# A nanobody against a DUF1330 domain protein

A tryptophan on a helix marked one end of our site, on a DUF1330 domain-containing protein from Pseudomonadota. From there the surface ran past a proline-bearing loop to a second helix and a strand. Every structure and effect described here was computed, and none was measured.

The target: MTQPAASSHAVIVMYDAPAELDAWMHGDHYREVLATPGVTGVRRYEVLDGPQACRKYLAVIETDDLDATLAWRDSEAGARSQQDANQRGVANRLGLTCRRIY

The starting nanobody: QVQLAESGGGLVQAGGSLRLSCAASGRTDRLVRMGWFRQAPGKERDFVAGITLLDGYTYYADSVKGRFTITRDNYKNTLYLQMDSLKPEDTAVYYCKGDLLIPGEYRVKKVWGQGTLVTVSS

Here is the predicted structure of the unmutated complex.
Amino acid sequence: MTQPAASSHAVIVMYDAPAELDAWMHGDHYREVLATPGVTGVRRYEVLDGPQACRKYLAVIETDDLDATLAWRDSEAGARSQQDANQRGVANRLGLTCRRIY
Amino acid sequence: QVQLAESGGGLVQAGGSLRLSCAASGRTDRLVRMGWFRQAPGKERDFVAGITLLDGYTYYADSVKGRFTITRDNYKNTLYLQMDSLKPEDTAVYYCKGDLLIPGEYRVKKVWGQGTLVTVSS
Repeated sequence: MTQPAASSHAVIVMYDAPAELDAWMHGDHYREVLATPGVTGVRRYEVLDGPQACRKYLAVIETDDLDATLAWRDSEAGARSQQDANQRGVANRLGLTCRRIY
Repeated sequence: QVQLAESGGGLVQAGGSLRLSCAASGRTDRLVRMGWFRQAPGKERDFVAGITLLDGYTYYADSVKGRFTITRDNYKNTLYLQMDSLKPEDTAVYYCKGDLLIPGEYRVKKVWGQGTLVTVSS
């Protein structure tokens, strides 16, 4: 009986990235994502099928404090993190903010 | 395994100040975030203040903004909460929280201290 409770919200990000970014993505970047205020977990998916203009990847970032997570994203710290990811080749982001309803 | 030990609680008059400390020991290299929570009798544990360890970003509950300041001494692995302009409604047990990243894990693991009591009298 030590599993964390399911988070109340999620930020879902679809994006493109070259495959050579996987080591950075799963190492330093995910450490940064997991350190973000409120964030409780992150999962990354490769999209296998979808309509045209579908991004190659999808991440589900779970949070128990959506407002704190978004405030960090919109801060200078979040902007620097996004700029670093962009310079490495992350592109075409589409983001969704979600509340868990079940 | 990370252990957190709070200190600095006590009795203080309204308008006064206290500084709480939280000493972290063990595998502190795994910490990615730290914060303070408080629990008044009969209530849920509420967020007070947090700090991200990679970039030092601080964030606060609205009820304490402008009155409380979270800081960290990275060299000593010690988290502080400076509490100014204390009010009776700040009376609670204050808990230090650490969030750890275990390599290969996709979720944060939480660790808690045992708490330190702050009582603010009118």

Numbering is sequential along each chain, with no antibody scheme. Each variant was built on and compared with the parent, the best design up to then.

## The tryptophan and the proline loop

We began in the binder's CDR2, where Tyr57 to Val was predicted to be a strongly affinity-reducing change. The tyrosine had rested against target Pro37 and Trp72, and valine was probably too short to bridge them. The model could not place this variant reliably.

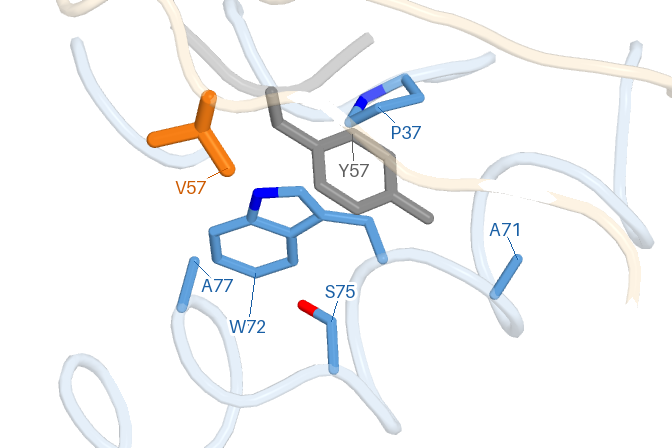
Tyr57 to Val near target Pro37 and Trp72, with the old side chain gray, the new one orange and target residues blue. These views use one predicted model apiece and draw its polar contacts as dashes; the text goes by what most predictions agree on, which may be fewer bonds.

Bearing Arg33 to Ala in CDR1, the binder was expected to bind far less strongly. The arginine had hydrogen-bonded to the backbone of target Leu34, Thr36 and Val39. A methyl group cannot do that, and no trustworthy complex emerged.

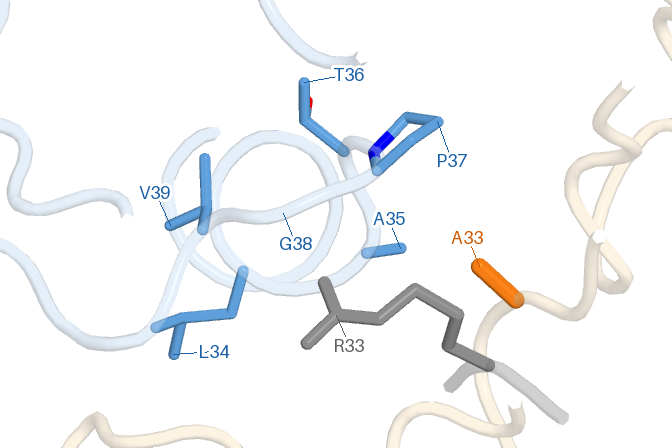
Arg33 to Ala beside target Leu34, Thr36 and Val39.

The model said that Arg33 to Ser also greatly weakened the interface. Again the placement was uncertain. Serine can donate a hydrogen bond, but presumably lacked the reach to find the target's backbone.

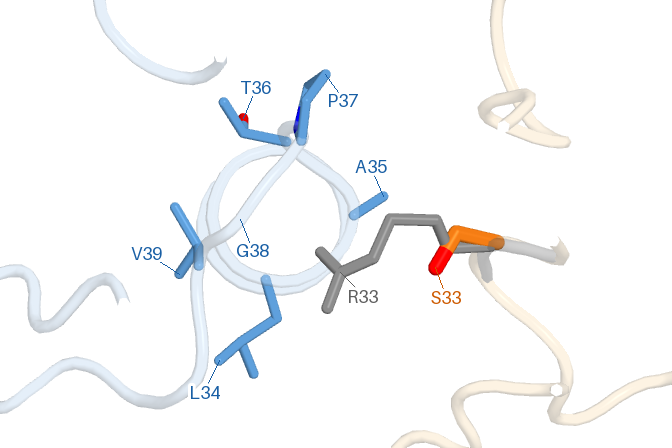
Arg33 to Ser, laid onto the parent's pose, beside target Leu34, Thr36 and Val39.

## The Arg31 helix and its surroundings

Next came Val32 to Phe with Leu54 to Glu, and predicted affinity fell steeply. Both original residues had touched target Arg31 and Ala35, and the leucine also met target Glu32. Crowding or charge repulsion was plausible, but with two substitutions and no reliable structure, the cause stayed open.

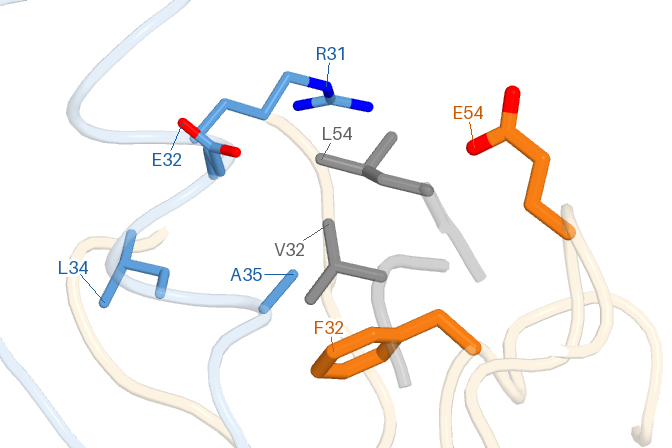
Val32 to Phe and Leu54 to Glu near target Arg31, Glu32 and Ala35.

In CDR3, Leu101 to Trp was computed to be affinity-enhancing. Leucine had contacted target Arg31 and Leu34, whereas tryptophan concentrated on Arg31. A broad aromatic ring is a good partner for arginine, which may explain the gain. This variant became the parent.

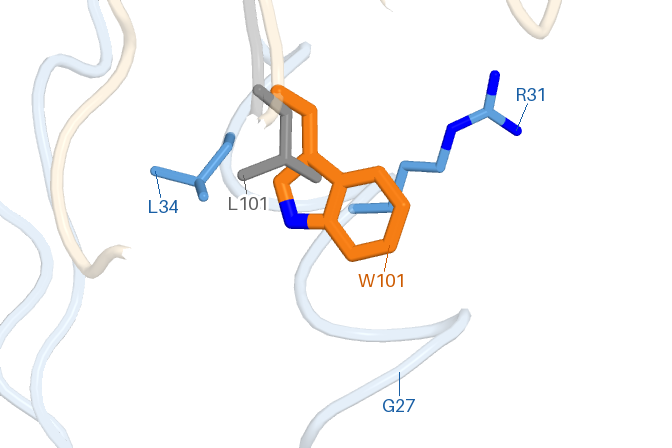
Leu101 to Trp near target Gly27, Arg31 and Leu34.

With Tyr59 to Leu, modelled binding was much weaker. The tyrosine had leaned on target Pro37, and the variant had no dependable docking position. Proline often stacks against aromatic rings, so greasiness alone may not have sufficed.

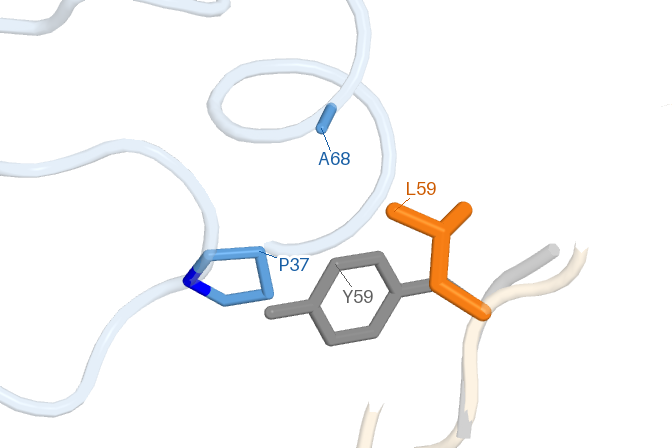
Tyr59 to Leu near target Pro37 and Ala68.

According to the model, Asp55 to Phe weakened the interface. The aspartate's hydrogen bond to target Trp72 gave way to a contact with target Glu32, while binder Trp101 picked up target Gly27. Those contacts apparently did not repay the lost bond.

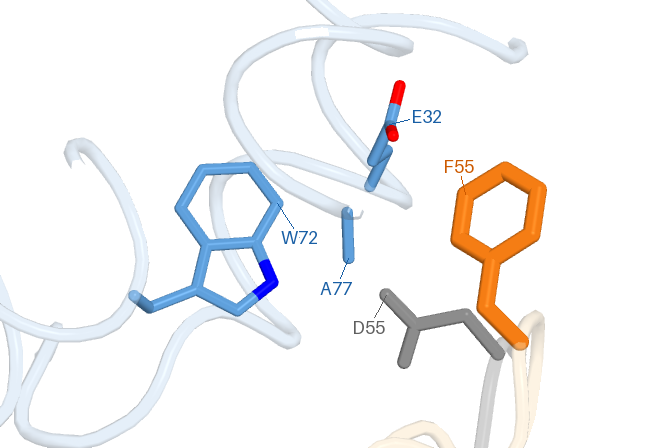
Asp55 to Phe near target Glu32 and Trp72.

We then had Leu54 to Val with Trp101 back to Leu, which lowered predicted affinity. Valine only grazed target Ala35, while leucine again met target Arg31 and Leu34. Binder Asp55 lost its bond to target Trp72, although binder Tyr59 reached target Ala68 and binder Lys110 paired with target Asp64. Undoing the earlier gain might alone have explained the result.

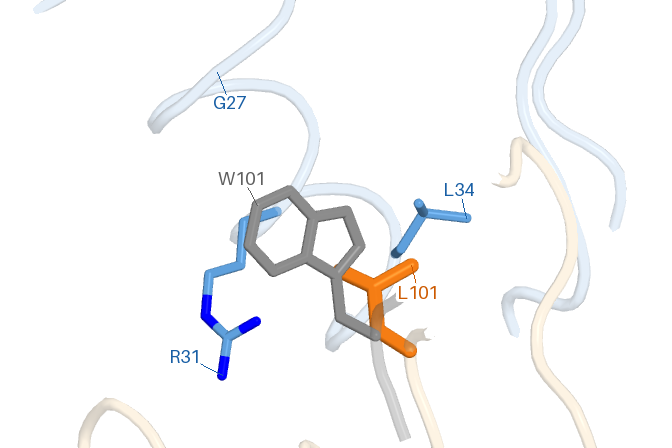
Trp101 to Leu near target Gly27, Arg31 and Leu34.

## The strand and the CDR2 contacts

Val108 to Thr was predicted to be roughly affinity-neutral. The similarly shaped threonine kept the contact with target Leu34 and the backbone hydrogen bond to target Thr40. It stopped nestling against Thr40, and binder Tyr57 lost a contact the parent made with target Ser75, at little apparent cost. We kept valine.

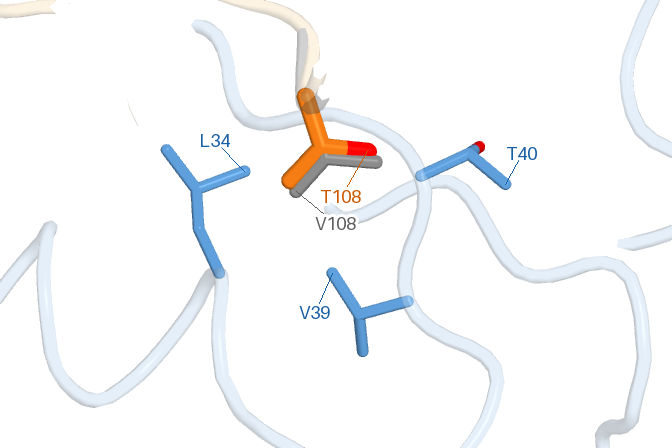
Val108 to Thr near target Leu34 and Thr40.

Carrying Tyr57 to Asn and Glu105 to Phe, the binder was expected to hold far less tightly. No credible complex formed. The tyrosine had covered target Pro37, Trp72 and Ser75, while the glutamate only brushed target Leu34. Losing the ring was the likelier cause, though it was not isolated.

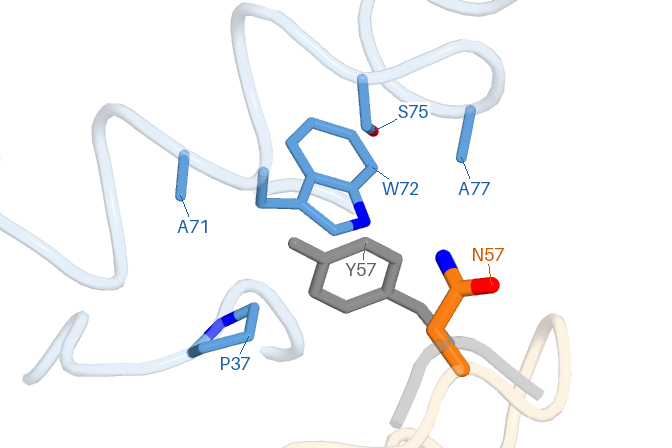
Tyr57 to Asn near target Pro37, Trp72 and Ser75.

The model had Asp55 to Gly with Tyr59 to Pro severely weakening the interface. It could not settle on a pose. The pair removed the side chains that met target Trp72 and Pro37, and either newcomer could also have disturbed the binder's backbone.

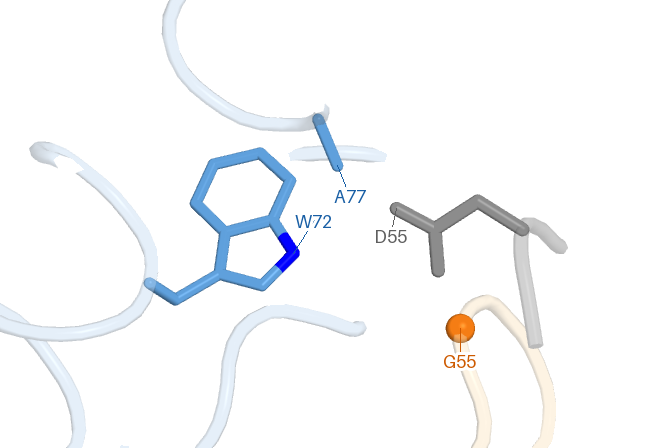
Asp55 to Gly near target Trp72 and Ala77.

For Tyr106 to Pro, predicted affinity rose. Proline gave up a hydrogen bond to target Arg43 but still lay against it, and kept the backbone bond to target Val42. These contacts did not explain the gain, though a stiffer CDR3 might have. This became the parent.

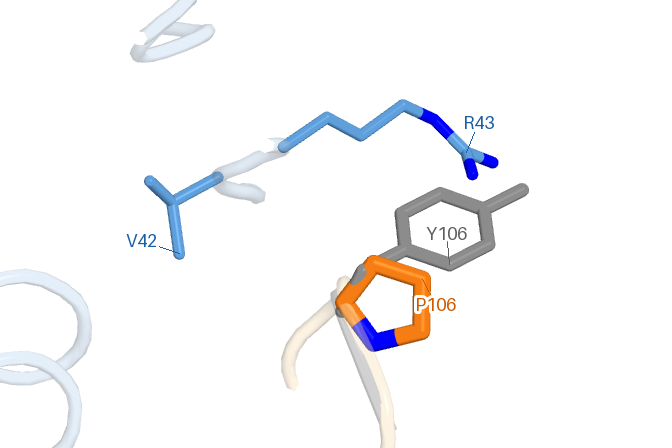
Tyr106 to Pro beside target Val42 and Arg43.

## Around Ala35 and Thr40

Val32 to Phe, now alone, was computed to be strongly affinity-reducing. Valine had sat against target Arg31 and Ala35, whereas the ring met Leu34 and Ala35. The space beside this helix seemed to suit something smaller, and this substitution could have accounted for the earlier result with Leu54 to Glu.

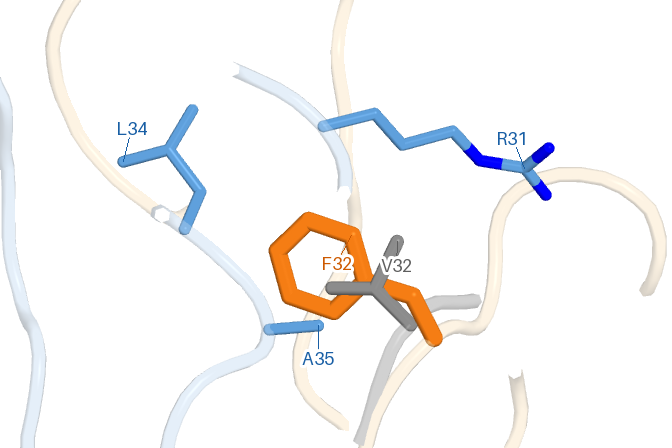
Val32 to Phe near target Arg31, Leu34 and Ala35.

Bearing Thr52 to Asn and Arg107 to Met, the binder was predicted to bind far more strongly. Position 52 left target Pro37 to contact target Ala35 and hydrogen-bond to its backbone, and binder Arg33 also closed on Ala35. Methionine gave up arginine's salt bridge with target Glu62 and only skimmed target Ala5, Thr40 and Gly41. The new backbone bond was an attractive explanation, but neither substitution was tested alone. Both entered the parent.

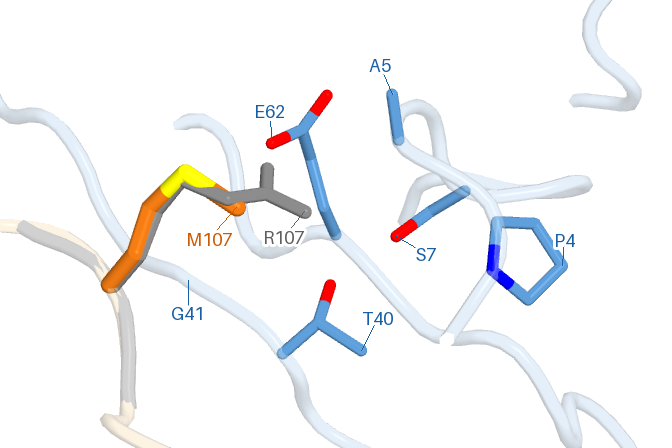
Arg107 to Met near target Ala5, Thr40, Gly41 and Glu62.

The model said that Val108 to Leu left the interface about as strong. Leucine kept target Leu34 but lost target Thr40, including the backbone bond. New contacts, from binder Val32 to target Arg31 and binder Asp55 to target Ala77, may have compensated. Valine stayed.

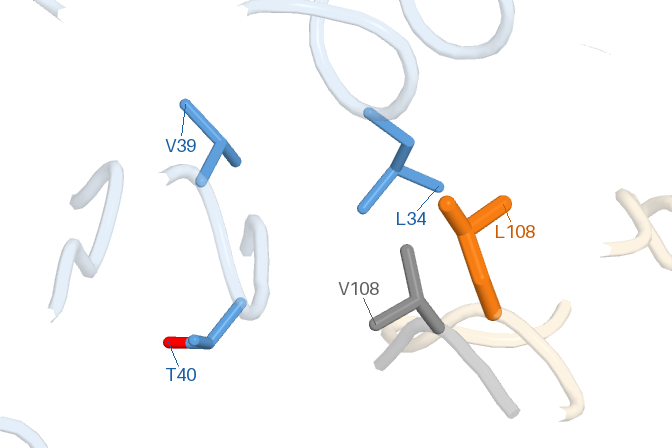
Val108 to Leu near target Leu34 and Thr40.

## The Pro37 loop and Trp72

Then came Arg33 to Lys with Tyr57 to Arg, and predicted affinity dropped. Lysine kept the bonds to the backbone of target Leu34 and Val39, and still touched Ala35, but met Thr36 without bonding. The new arginine abandoned target Pro37, Trp72 and Ser75 for Ala77, while binder Met107 settled against target Gly41. Either substitution could have been responsible.

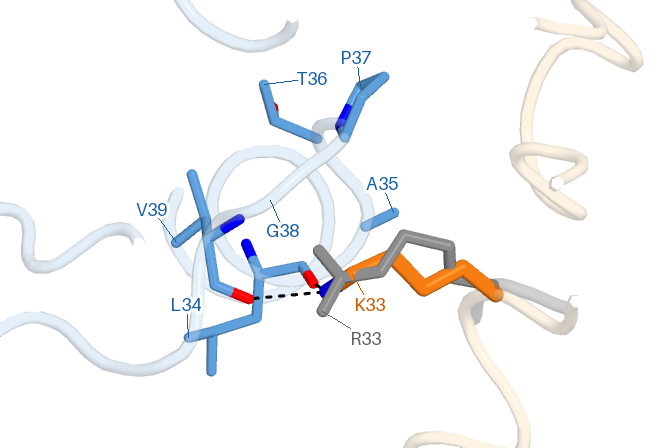
Arg33 to Lys beside target Leu34, Thr36 and Val39.

Tyr57 to Asp was, by prediction, a strongly affinity-reducing change. Of the tyrosine's contacts with target Pro37, Trp72 and Ser75, only a faint one with Trp72 survived, and binder Arg33 slipped off target Ala35. Like valine, aspartate seemed unable to replace a broad ring.

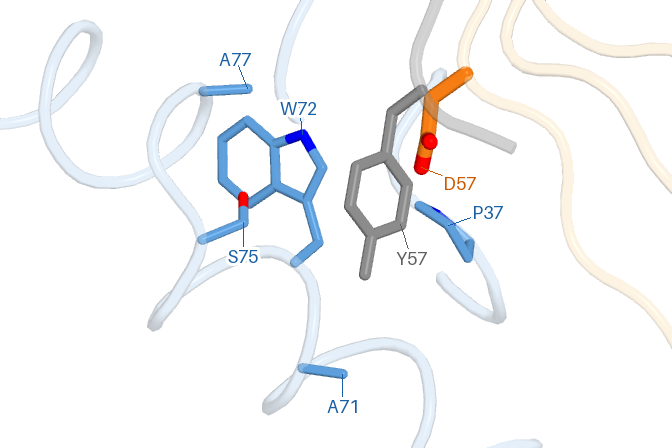
Tyr57 to Asp near target Pro37, Trp72 and Ser75.

## The strand at Val42

With Pro106 to Ala, the binder was expected to bind about as strongly as before. Alanine kept the backbone bond to target Val42 and the contact with target Arg43, which argued against any need for proline's rigidity. The parent was retained.

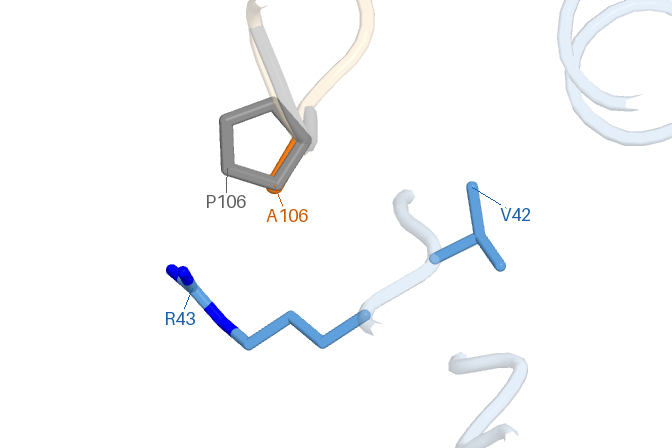
Pro106 to Ala beside target Val42 and Arg43.

The model said that Pro106 back to Tyr also left the interface's strength about unchanged. Tyrosine made the same contacts as proline, without its former hydrogen bond to target Arg43. Proline stayed, but its earlier advantage did not reappear in this background.

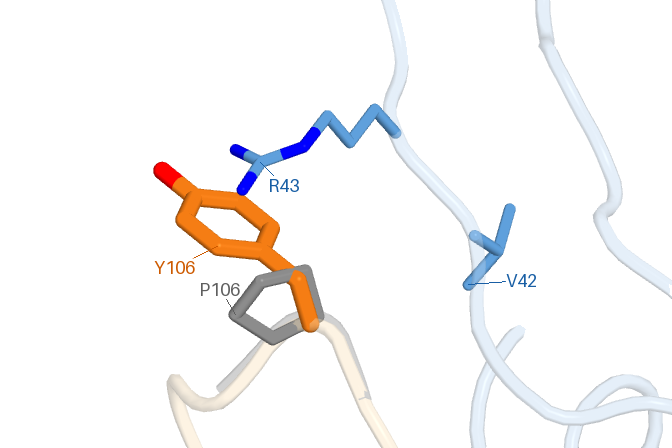
Pro106 to Tyr beside target Val42 and Arg43.

## What the target wanted

The best design carried Thr52 to Asn, Leu101 to Trp, Tyr106 to Pro and Arg107 to Met. Its interface was confidently modelled, and its predicted binding was far stronger than at the start.

Its sequence: QVQLAESGGGLVQAGGSLRLSCAASGRTDRLVRMGWFRQAPGKERDFVAGINLLDGYTYYADSVKGRFTITRDNYKNTLYLQMDSLKPEDTAVYYCKGDLWIPGEPMVKKVWGQGTLVTVSS

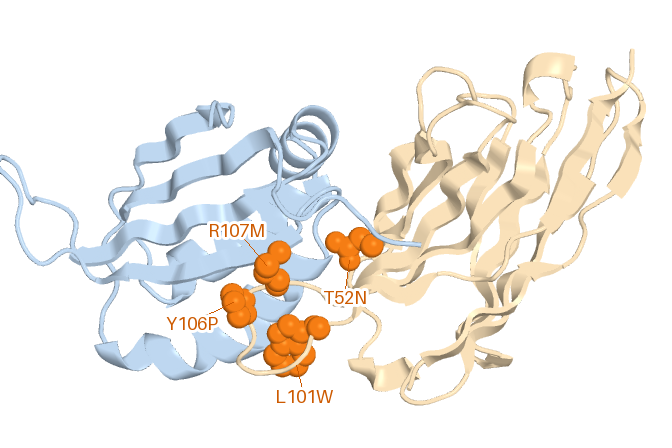
The final complex, with the target pale blue, the binder pale orange and side chains that differ from the start as orange spheres.

The predictions favored a binder that gripped the target's proline loop in two ways. Binder Arg33 supplied long-reaching hydrogen-bond donors for the backbone, while binder Tyr57 and Tyr59 laid aromatic rings against target Pro37, with Tyr57 extending to target Trp72. Binder Asp55 offered that tryptophan a hydrogen-bond acceptor.

Along the target's Arg31 helix, they favored a compact side chain at binder position 32 and a broad ring at 101. Leu54 lay against this helix too, but was never varied alone. Asn52 and Met107 were favored as a pair, even at the price of a salt bridge. Binder positions 106 and 108 paired with the target's strand through their backbones and were more forgiving, accepting proline, alanine or tyrosine at 106 and valine, threonine or leucine at 108.

The substitutions to avoid, on these predictions, were those that shortened Arg33, removed either CDR2 tyrosine ring, or put phenylalanine at binder position 32 or 55.